Researcher: A lone methionine on a strand sits among the mostly helical, often charged residues of this site. The target is a helix-turn-helix domain protein from Pseudovibrio, possibly just one domain of it, and the binder is a nanobody, numbered sequentially along its chain.

Target: MEDNVPTPELEPEQTQPRAILDGWMTRAELAKELGVCVDTLGRWQTMRIGPPCVRTGRRVFYRRASVIEWLKQKEIRENRISNL

Starting nanobody: QVQLVESGGGLVQAGGSLRLSCAASGRTRYILVMGWFRQAPGKEREFVAAINRRSGSTYYADSVKGRFTISRDNAKNTVYLQMNSLKPEDTAVYYCAAGYLLGSYVRGESDYDYWGQGTQVTVSS

In silico complex, binder last:
């Protein structure tokens, strides 16, 4: 029941998995959706402040549901100080 | 937390045009997608169009491609649906929706967190 990693690639998979079809996104795809540079996601990962991700070799993937939850949590955090 | 207010609905002759507006207020900072769904009497609610506020990517149901255009005004936190070449089958209540959606999943209504009350569009033949 540990299906949090990408499915092992089949015969023609060494270049481009279909991450969006499987509920996963590449770093480039997520950067486009969030309106940020790819380097920004890299810095967020290093600083441990970005959305959860999985590294497979030199590629990084983001689970769609985890990114959505991360966005919702940022909304909550930004409201904590203003509720004085 | 987020309120969506639709406007611009009404009665129009077939072949005519209407422009719907949806103004968002409240905590909109991390909402990525705003879109439109519609529900005709006796039918299930269906996707019409959506726009990602950050990327600018637009998405359309096949039934409206080429006739409807979705757009966004960042300064007003508003999205618009320009509906041209209207047909009687476009008659429905149109709902604005907003959420934290990603990629092509914008077509599924279950992923939208906020909904407006709807505005009636009636296209007479």
């Amino acid at each position: 029941m540990e299906d949090n990693v990408p499915t092992p690639e089949l015969e023609p998979e060494q270049t481009q998995p279909r991450a969006i079809l499987d509920g996963w996104m590449t770093r480039a795809e997520l950067a486009k959706e969030l309106g940020v540079c790819v380097d920004t996601l890299g810095r967020w990962q290093t600083m441990r402040i970005g959305p959860p991700c999985v590294r497979t070799g030199r590629r990084v993937f983001y689970r769609r549901a985890s990114v959505i939850e991360w966005l919702k949590q940022k909304e909550i955090r930004e409201n904590r100080i203003s509720n004085l | 937390q987020v309120q969506l207010v639709e406007s611009g609905g009404g009665l129009v002759q077939a072949g005519g045009s209407l422009r719907l507006s949806c103004a968002a207020s409240g905590r909109t900072r991390y909402i990525l997608v705003m879109g439109w769904f519609r529900q005709a009497p006796g039918k299930e609610r269906e996707f019409v169009a959506a726009i990602n506020r950050r990327s600018g990517s637009t998405y359309y149901a096949d039934s409206v491609k080429g006739r409807f255009t979705i757009s966004r005004d960042n300064a007003k936190n508003t999205v618009y649906l320009q509906m041209n070449s209207l047909k009687p089958e476009d008659t429905a209540v149109y709902y604005c929706a907003a959420g934290y959606l990603l990629g092509s999943y914008v077509r599924g209504e279950s992923d939208y967190d906020y909904w407006g009350q709807g505005t009636q569009v009636t296209v007479s033949s």

Modeller: All the structures and outcomes here are model predictions, and none is an experimental measurement. At the start, the binder's CDR1 lies along the target's L71, K74, E75, E78 and N79, and CDR2 meets the target's E33 and L34. CDR3 reaches that methionine, M25, and the target's helix from R64 to K72. Every mutation is in the binder, and each round is compared with the parent sequence, the best design so far.

Researcher: What does G26Y+T28I+L101A do? G26 and L101 have no steady contact, and T28 only grazes the target's E75.

Modeller: It is predicted to improve binding and becomes the parent sequence. Y26 packs against the target's N79, displacing the binder's R27, and hydrogen bonds to it. I28 still grazes E75, and A101 brushes the target's I68. The new tyrosine contact is a plausible cause, though the mutations aren't separated.

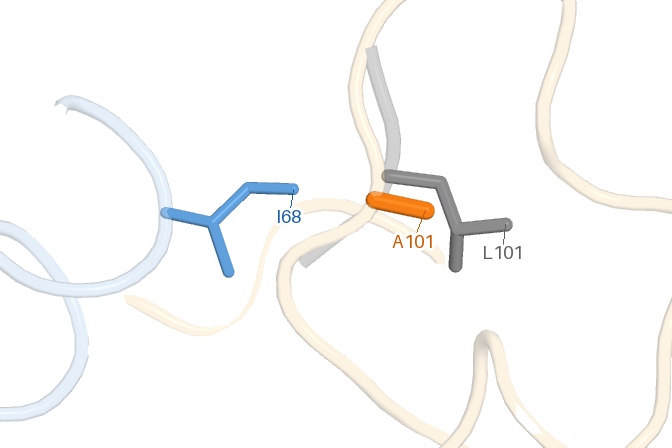
L101A beside the target's I68, with the old side chain gray, the new one orange and target residues blue. Each close-up shows one of several predicted models, with close polar atoms joined by dashes; the text follows the consensus of the predictions, so the two can differ.

Researcher: And Y30W+I31V? Y30 rests on the target's L71, K74 and E75, and both backbones hydrogen bond to E75.

Modeller: Predicted binding is about the same, so the parent sequence stays. W30 keeps those contacts and adds packing and a hydrogen bond with the target's E78, to no evident benefit. V31 retains its bond, which needs only the backbone.

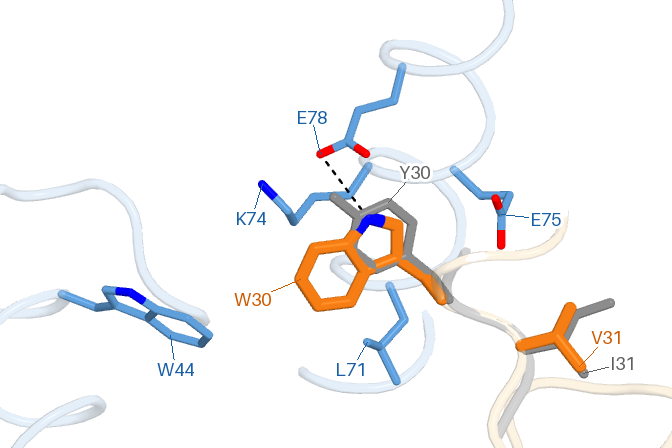
Y30W+I31V with the target's L71, K74, E75 and E78.

Researcher: Next is I31V+L102P+Y105N. Besides I31's backbone bond, L102 sits among the target's M25, E33, R64, V67 and I68, and Y105 lies against R64.

Modeller: This is a far poorer predicted binder, with no reliable placement on the target. I31V was tolerated alongside Y30W, so suspicion falls on CDR3. Proline restricts the backbone and lacks leucine's reach, while asparagine offers arginine no ring to lie on.

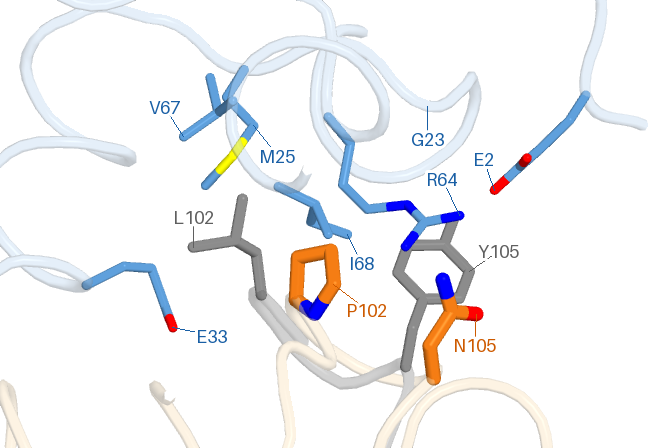
L102P+Y105N laid onto the earlier design's pose, near the target's M25, E33, R64, V67 and I68.

Researcher: How about Y26I+Y100F? Y26 contacts the target's N79, while Y100 packs against its L71, K72 and E75 and hydrogen bonds to E75.

Modeller: The pair is predicted to leave binding essentially unchanged, and isn't kept. Both side chains lose their hydrogen bonds but preserve their packing, and the binder's R29 and I31 add some. The hydroxyls appear dispensable here.

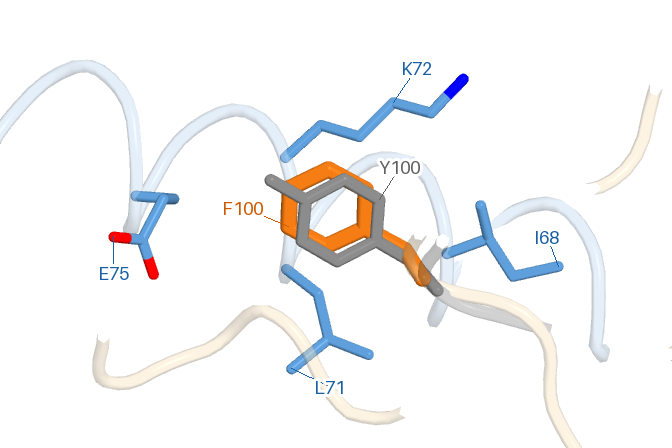
Y100F with the target's I68, L71, K72 and E75.

Researcher: What about R29H? In this parent sequence, R29 bonds to the target's E75 through its backbone.

Modeller: It is expected to be neither a stronger nor a weaker binder, so arginine stays. H29 keeps the bond and leans on the target's E78, while the binder's R27 gains a hydrogen bond to the target's S82. A backbone contact probably leaves some freedom of side chain.

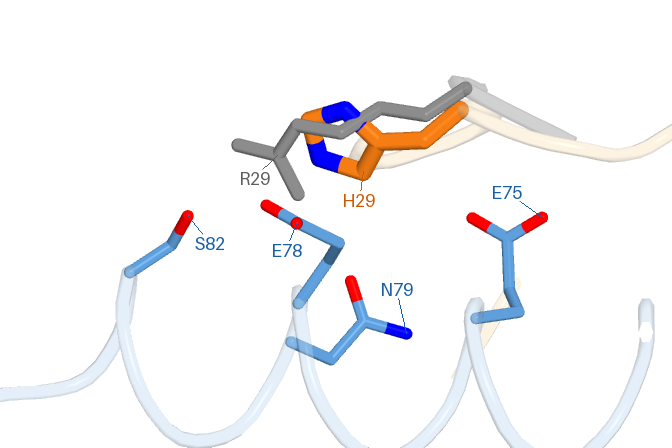
R29H with the target's E75, E78, N79 and S82.

Researcher: Then Y26G+Y100F, again changing the tyrosines against the target's N79 and its L71, K72 and E75?

Modeller: That is predicted to bind worse. G26 makes no steady contact, F100 loses E75, and the binder's R29 loses its backbone bond, although R27 returns to N79. This differs from Y26I+Y100F only at position 26, so a substantial side chain there seems useful, for packing or for limiting loop flexibility.

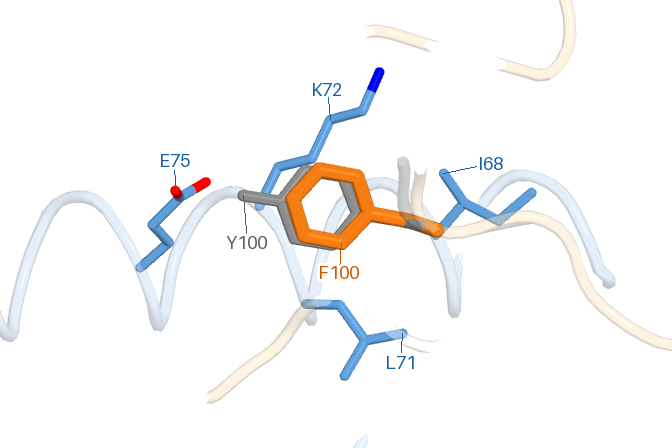
Y100F with the target's I68, L71, K72 and E75.

Researcher: Consider Y26F+L32M+L102R. Y26 meets the target's N79, L32 its L34 and L71, and L102 the patch around its M25 and V67.

Modeller: These are predicted to destabilize the complex severely, and no convincing pose emerges. Arginine would put a positive charge into a largely nonpolar patch beside the target's own R64. That is a likely problem, but the other mutations may contribute.

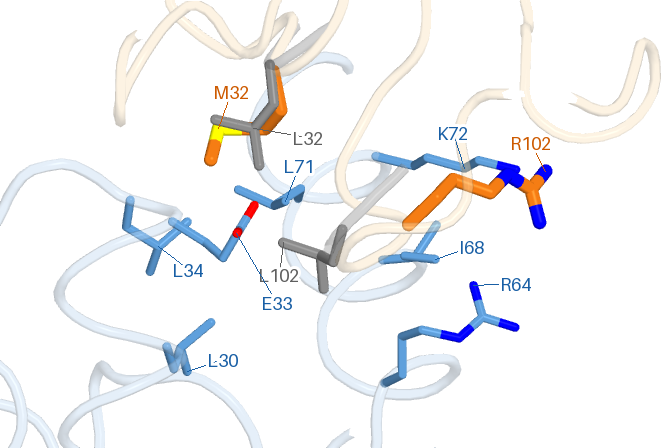
L102R+L32M laid onto the earlier design's pose, near the target's E33, L34, R64, I68 and L71.

Researcher: What does L102T do alone, replacing the leucine among the target's M25, E33, R64, V67 and I68?

Modeller: It is predicted to impair binding. T102 holds on only to E33, and the binder's Y100 picking up I68 doesn't compensate. This isolates the position: threonine is probably too short and polar to cover what leucine covers.

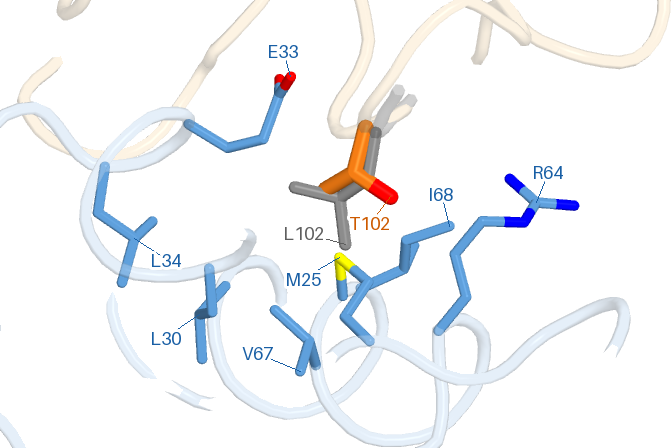
L102T with the target's M25, E33, R64, V67 and I68.

Researcher: And Y59W, in CDR2, where tyrosine only skims the target's E33?

Modeller: Predicted binding hardly moves, and tyrosine stays. W59 has no steady contact, suggesting a peripheral position. Elsewhere, the binder's Y100 replaces L102 against the target's I68, and D111 forms a salt bridge with the target's R64, without a net gain.

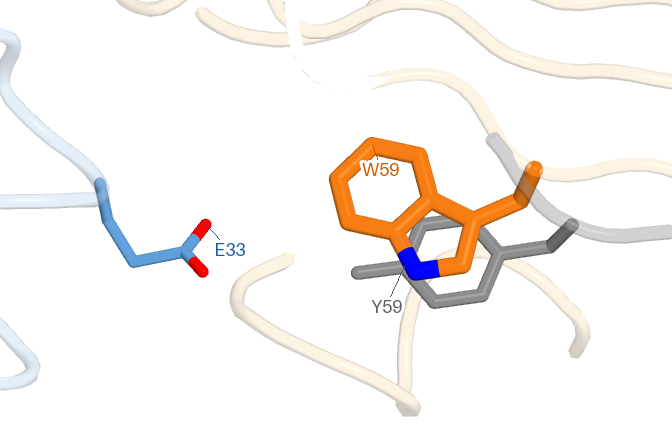
Y59W near the target's E33.

Researcher: How does Y59F+A101G fare? The old residues lightly touch the target's E33 and I68, respectively.

Modeller: It is expected to be a weaker binder. Neither new residue contacts the target steadily, but such small losses explain little. Since position 59 tolerates tryptophan, one guess is that glycine loosens CDR3 just beside the binder's L102.

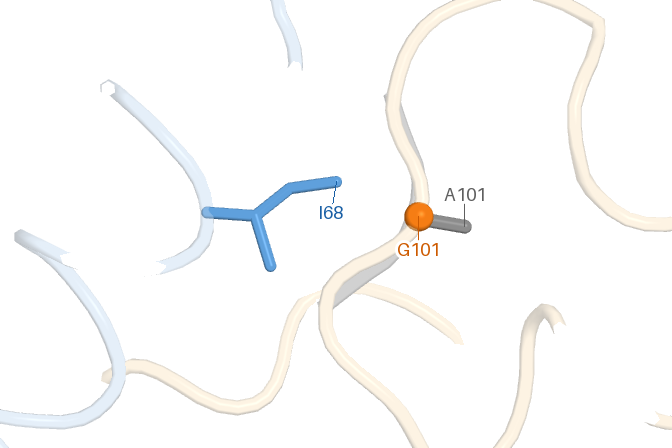
A101G near the target's I68.

Researcher: Now L32V+S55D+L102F. L32 lies on the target's L34 and L71, S55 grazes its K32 and E33, and L102 occupies the M25 patch.

Modeller: The variant is predicted to bind far worse and has no dependable pose. Valine may fall short, aspartate may repel E33, and phenylalanine may crowd the patch. These possibilities can't be told apart.

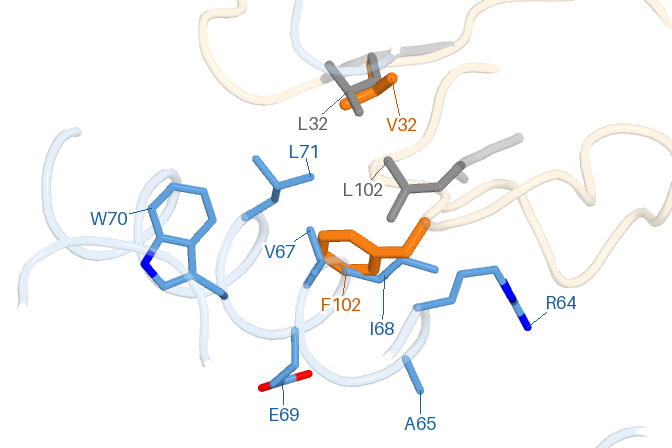
L102F+L32V laid onto the earlier design's pose, near the target's R64, V67, I68 and L71.

Researcher: What of N52L+Y100F? N52 hydrogen bonds to the backbone and side chain of the target's E33, and Y100 lies along its L71, K72 and E75.

Modeller: The pair is predicted to impair binding greatly. L52 makes no steady contact, and the binder's L32 leaves the target's L34. F100 loses its hydrogen bond but keeps its packing and adds I68. Because Y100F was tolerated with Y26I, the likelier cause is that leucine cannot supply asparagine's hydrogen bonds.

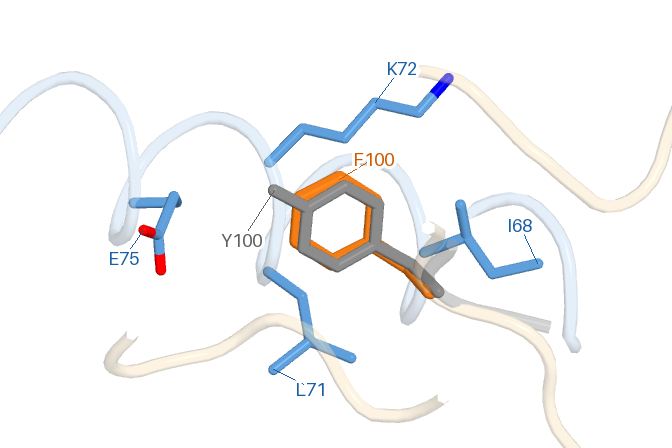
Y100F with the target's I68, L71, K72 and E75.

Researcher: And Y30V+L102V+G103R? Y30 covers the target's L71, K74 and E75, L102 sits by its M25, and G103's backbone bonds to its E33.

Modeller: A much poorer predicted binder results, without a trustworthy pose. Both valines shorten side chains that pack on the target, and arginine may not fit where glycine brings the loop close to E33. No single mutation can be blamed.

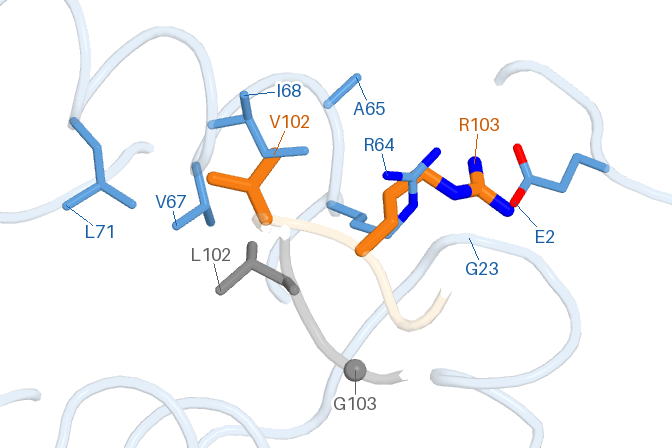
L102V+G103R laid onto the earlier design's pose, near the target's R64, V67, I68 and L71.

Researcher: What happens with Y26F+L32E+G103R? The old residues contact the target's N79, its L34 and L71, and its E33, respectively.

Modeller: This is expected to be a far weaker binder, again with no clear placement. The binder's L102 is intact, so keeping it isn't sufficient. A charge against the target's leucines and added bulk at 103 are both plausible causes.

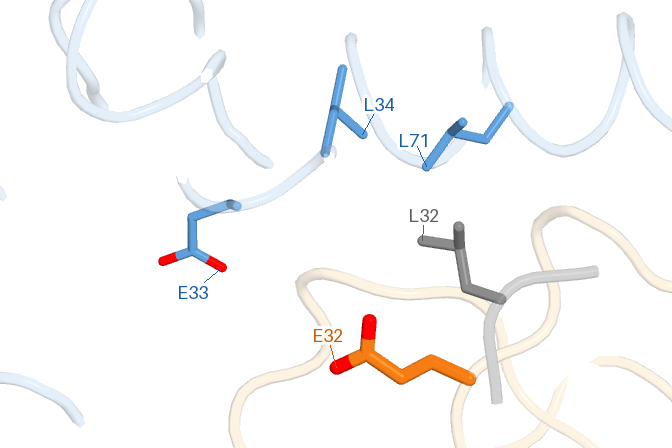
L32E with the target's E33, L34 and L71.

Researcher: Next, R54W+D111E. R54 rests on the target's L34 and hydrogen bonds to its backbone, while D111 has no steady contact in the parent sequence.

Modeller: Together they are predicted to stabilize the complex, and both are carried forward. W54 gives up the hydrogen bond but spans the target's L34 and L71, and E111 forms a salt bridge with its R64. A broad ring suits exposed leucines, and glutamate reaches farther than aspartate. Either may help, even though the binder's N52 and L102 loosen some contacts.

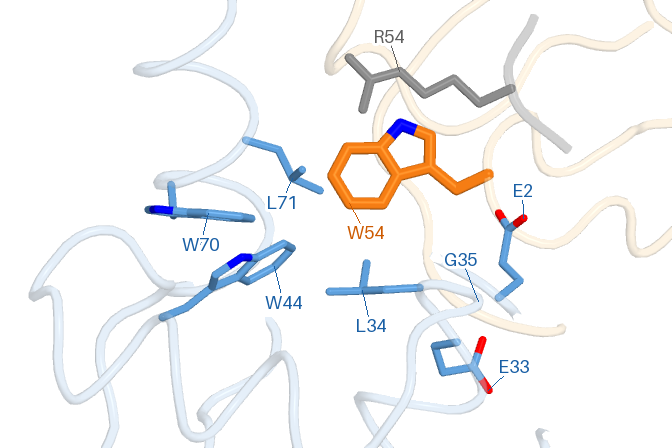
R54W with the target's E33, L34, G35 and L71.

Researcher: What about Y30L? The tyrosine now packs against the target's L71, K74, E75 and E78, with a backbone bond to E75.

Modeller: It is a better predicted binder and becomes the parent sequence. L30 lets go of L71 but keeps the rest. The binder's R27 gains hydrogen bonds with the target's N79 and L84 and packs against L84, while I31 and L32 lose contacts. Perhaps the smaller side chain lets CDR1 settle toward the target's C-terminus.

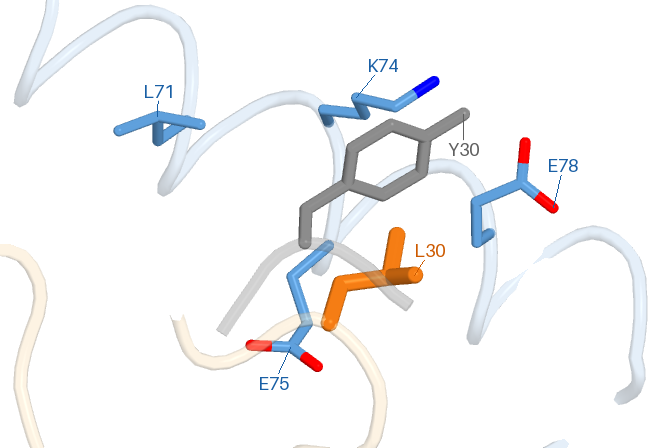
Y30L with the target's L71, K74, E75 and E78.

Researcher: Then Y100W+L102M? Y100 lies on the target's L71 and K72 and bonds to E75, while L102 touches its M25, E33, R64 and V67.

Modeller: The combination is predicted to bind much worse. Both keep their packing and add the target's I68, but the E75 bond disappears, and the binder's R27 and R29 lose their holds on the target's L84 and E78. Larger or longer side chains may shift the nanobody enough to disturb CDR1.

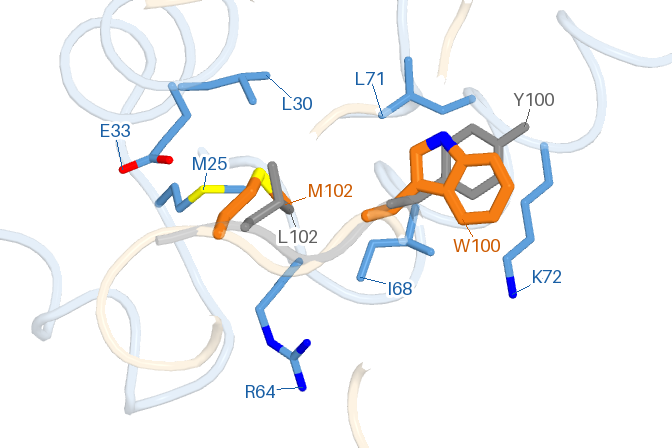
L102M+Y100W with the target's M25, E33, R64, I68, L71 and K72.

Researcher: How about L30I+Y105F? L30 meets the target's K74, E75 and E78, and Y105 rests against its R64.

Modeller: These modest substitutions are predicted to destabilize the complex sharply. I30 regains the target's L71 and F105 stays on R64, but the binder's R27 loses the N79 and L84 contacts that came with Y30L. Isoleucine's branching might reposition CDR1, though the local contacts don't explain so large a drop, and the missing hydroxyl could matter too.

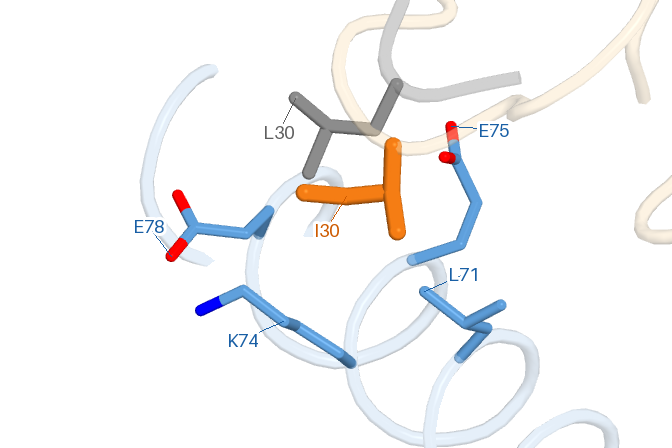
L30I with the target's L71, K74, E75 and E78.

Researcher: And I28L+L32M+Y105S? I28 grazes the target's E75, L32 now only skims its E33, L34 and L71, and Y105 packs against its R64.

Modeller: That is predicted to impair binding heavily. L28 still grazes E75 and M32 packs on L71, but S105 scarcely reaches R64. The binder's E111 loses its salt bridge, and W54 loses contact with the target's K74. The tyrosine ring may hold R64 in place for E111, although it isn't tested alone.

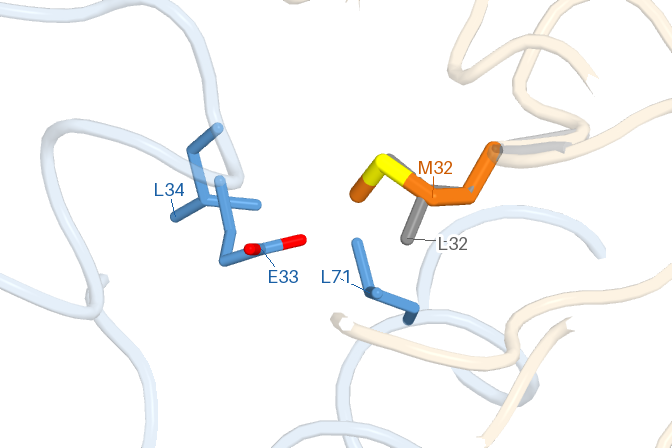
L32M with the target's E33, L34 and L71.

Researcher: Which design comes out best overall?

Modeller: The one carrying G26Y+T28I+Y30L+R54W+L101A+D111E. It is predicted to bind far better than the start, with a confidently modelled interface.

Final nanobody: QVQLVESGGGLVQAGGSLRLSCAASYRIRLILVMGWFRQAPGKEREFVAAINRWSGSTYYADSVKGRFTISRDNAKNTVYLQMNSLKPEDTAVYYCAAGYALGSYVRGESEYDYWGQGTQVTVSS

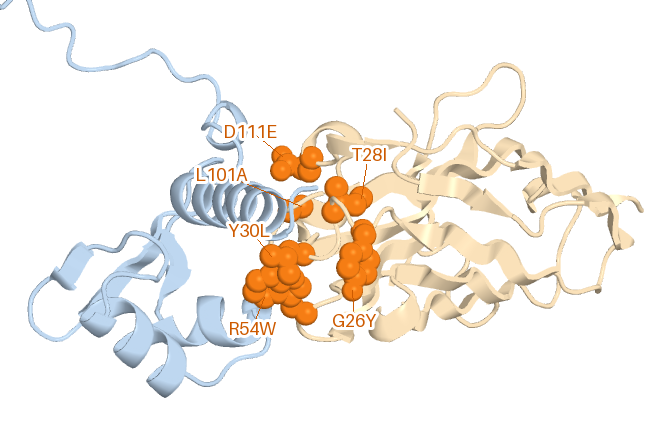
The whole final complex, with the target pale blue, the binder pale orange and side chains that differ from the start as orange spheres.

Researcher: So what does this target want from a binder?

Modeller: The predictions favor nonpolar packing bordered by specific polar contacts. Binder position 102 wants leucine against the target's M25, R64 and V67. Tryptophan at 54 suits the target's L34, L71 and K74, and tyrosine at 100, or seemingly phenylalanine, covers its L71 and K72. Around them, the binder's N52 and the backbone of G103 hydrogen bond to the target's E33. Its Y105 and E111 meet the target's R64, and its D113 pairs with the target's K72.

In CDR1, the predictions favor leucine at 30 along the target's K74, E75 and E78, with backbone bonds to E75. They also favor a substantial side chain at 26, which ends up beside R27 against the target's L84.

They disfavor a short polar residue at 102, glycine at 26 and probably a nonpolar residue at 52. Glycine at 101, bulk at 103, charge at 32 and replacing Y105 also look risky, but only on evidence from combined mutations. Extra local contact is a poor guide when it comes with losses elsewhere in the interface.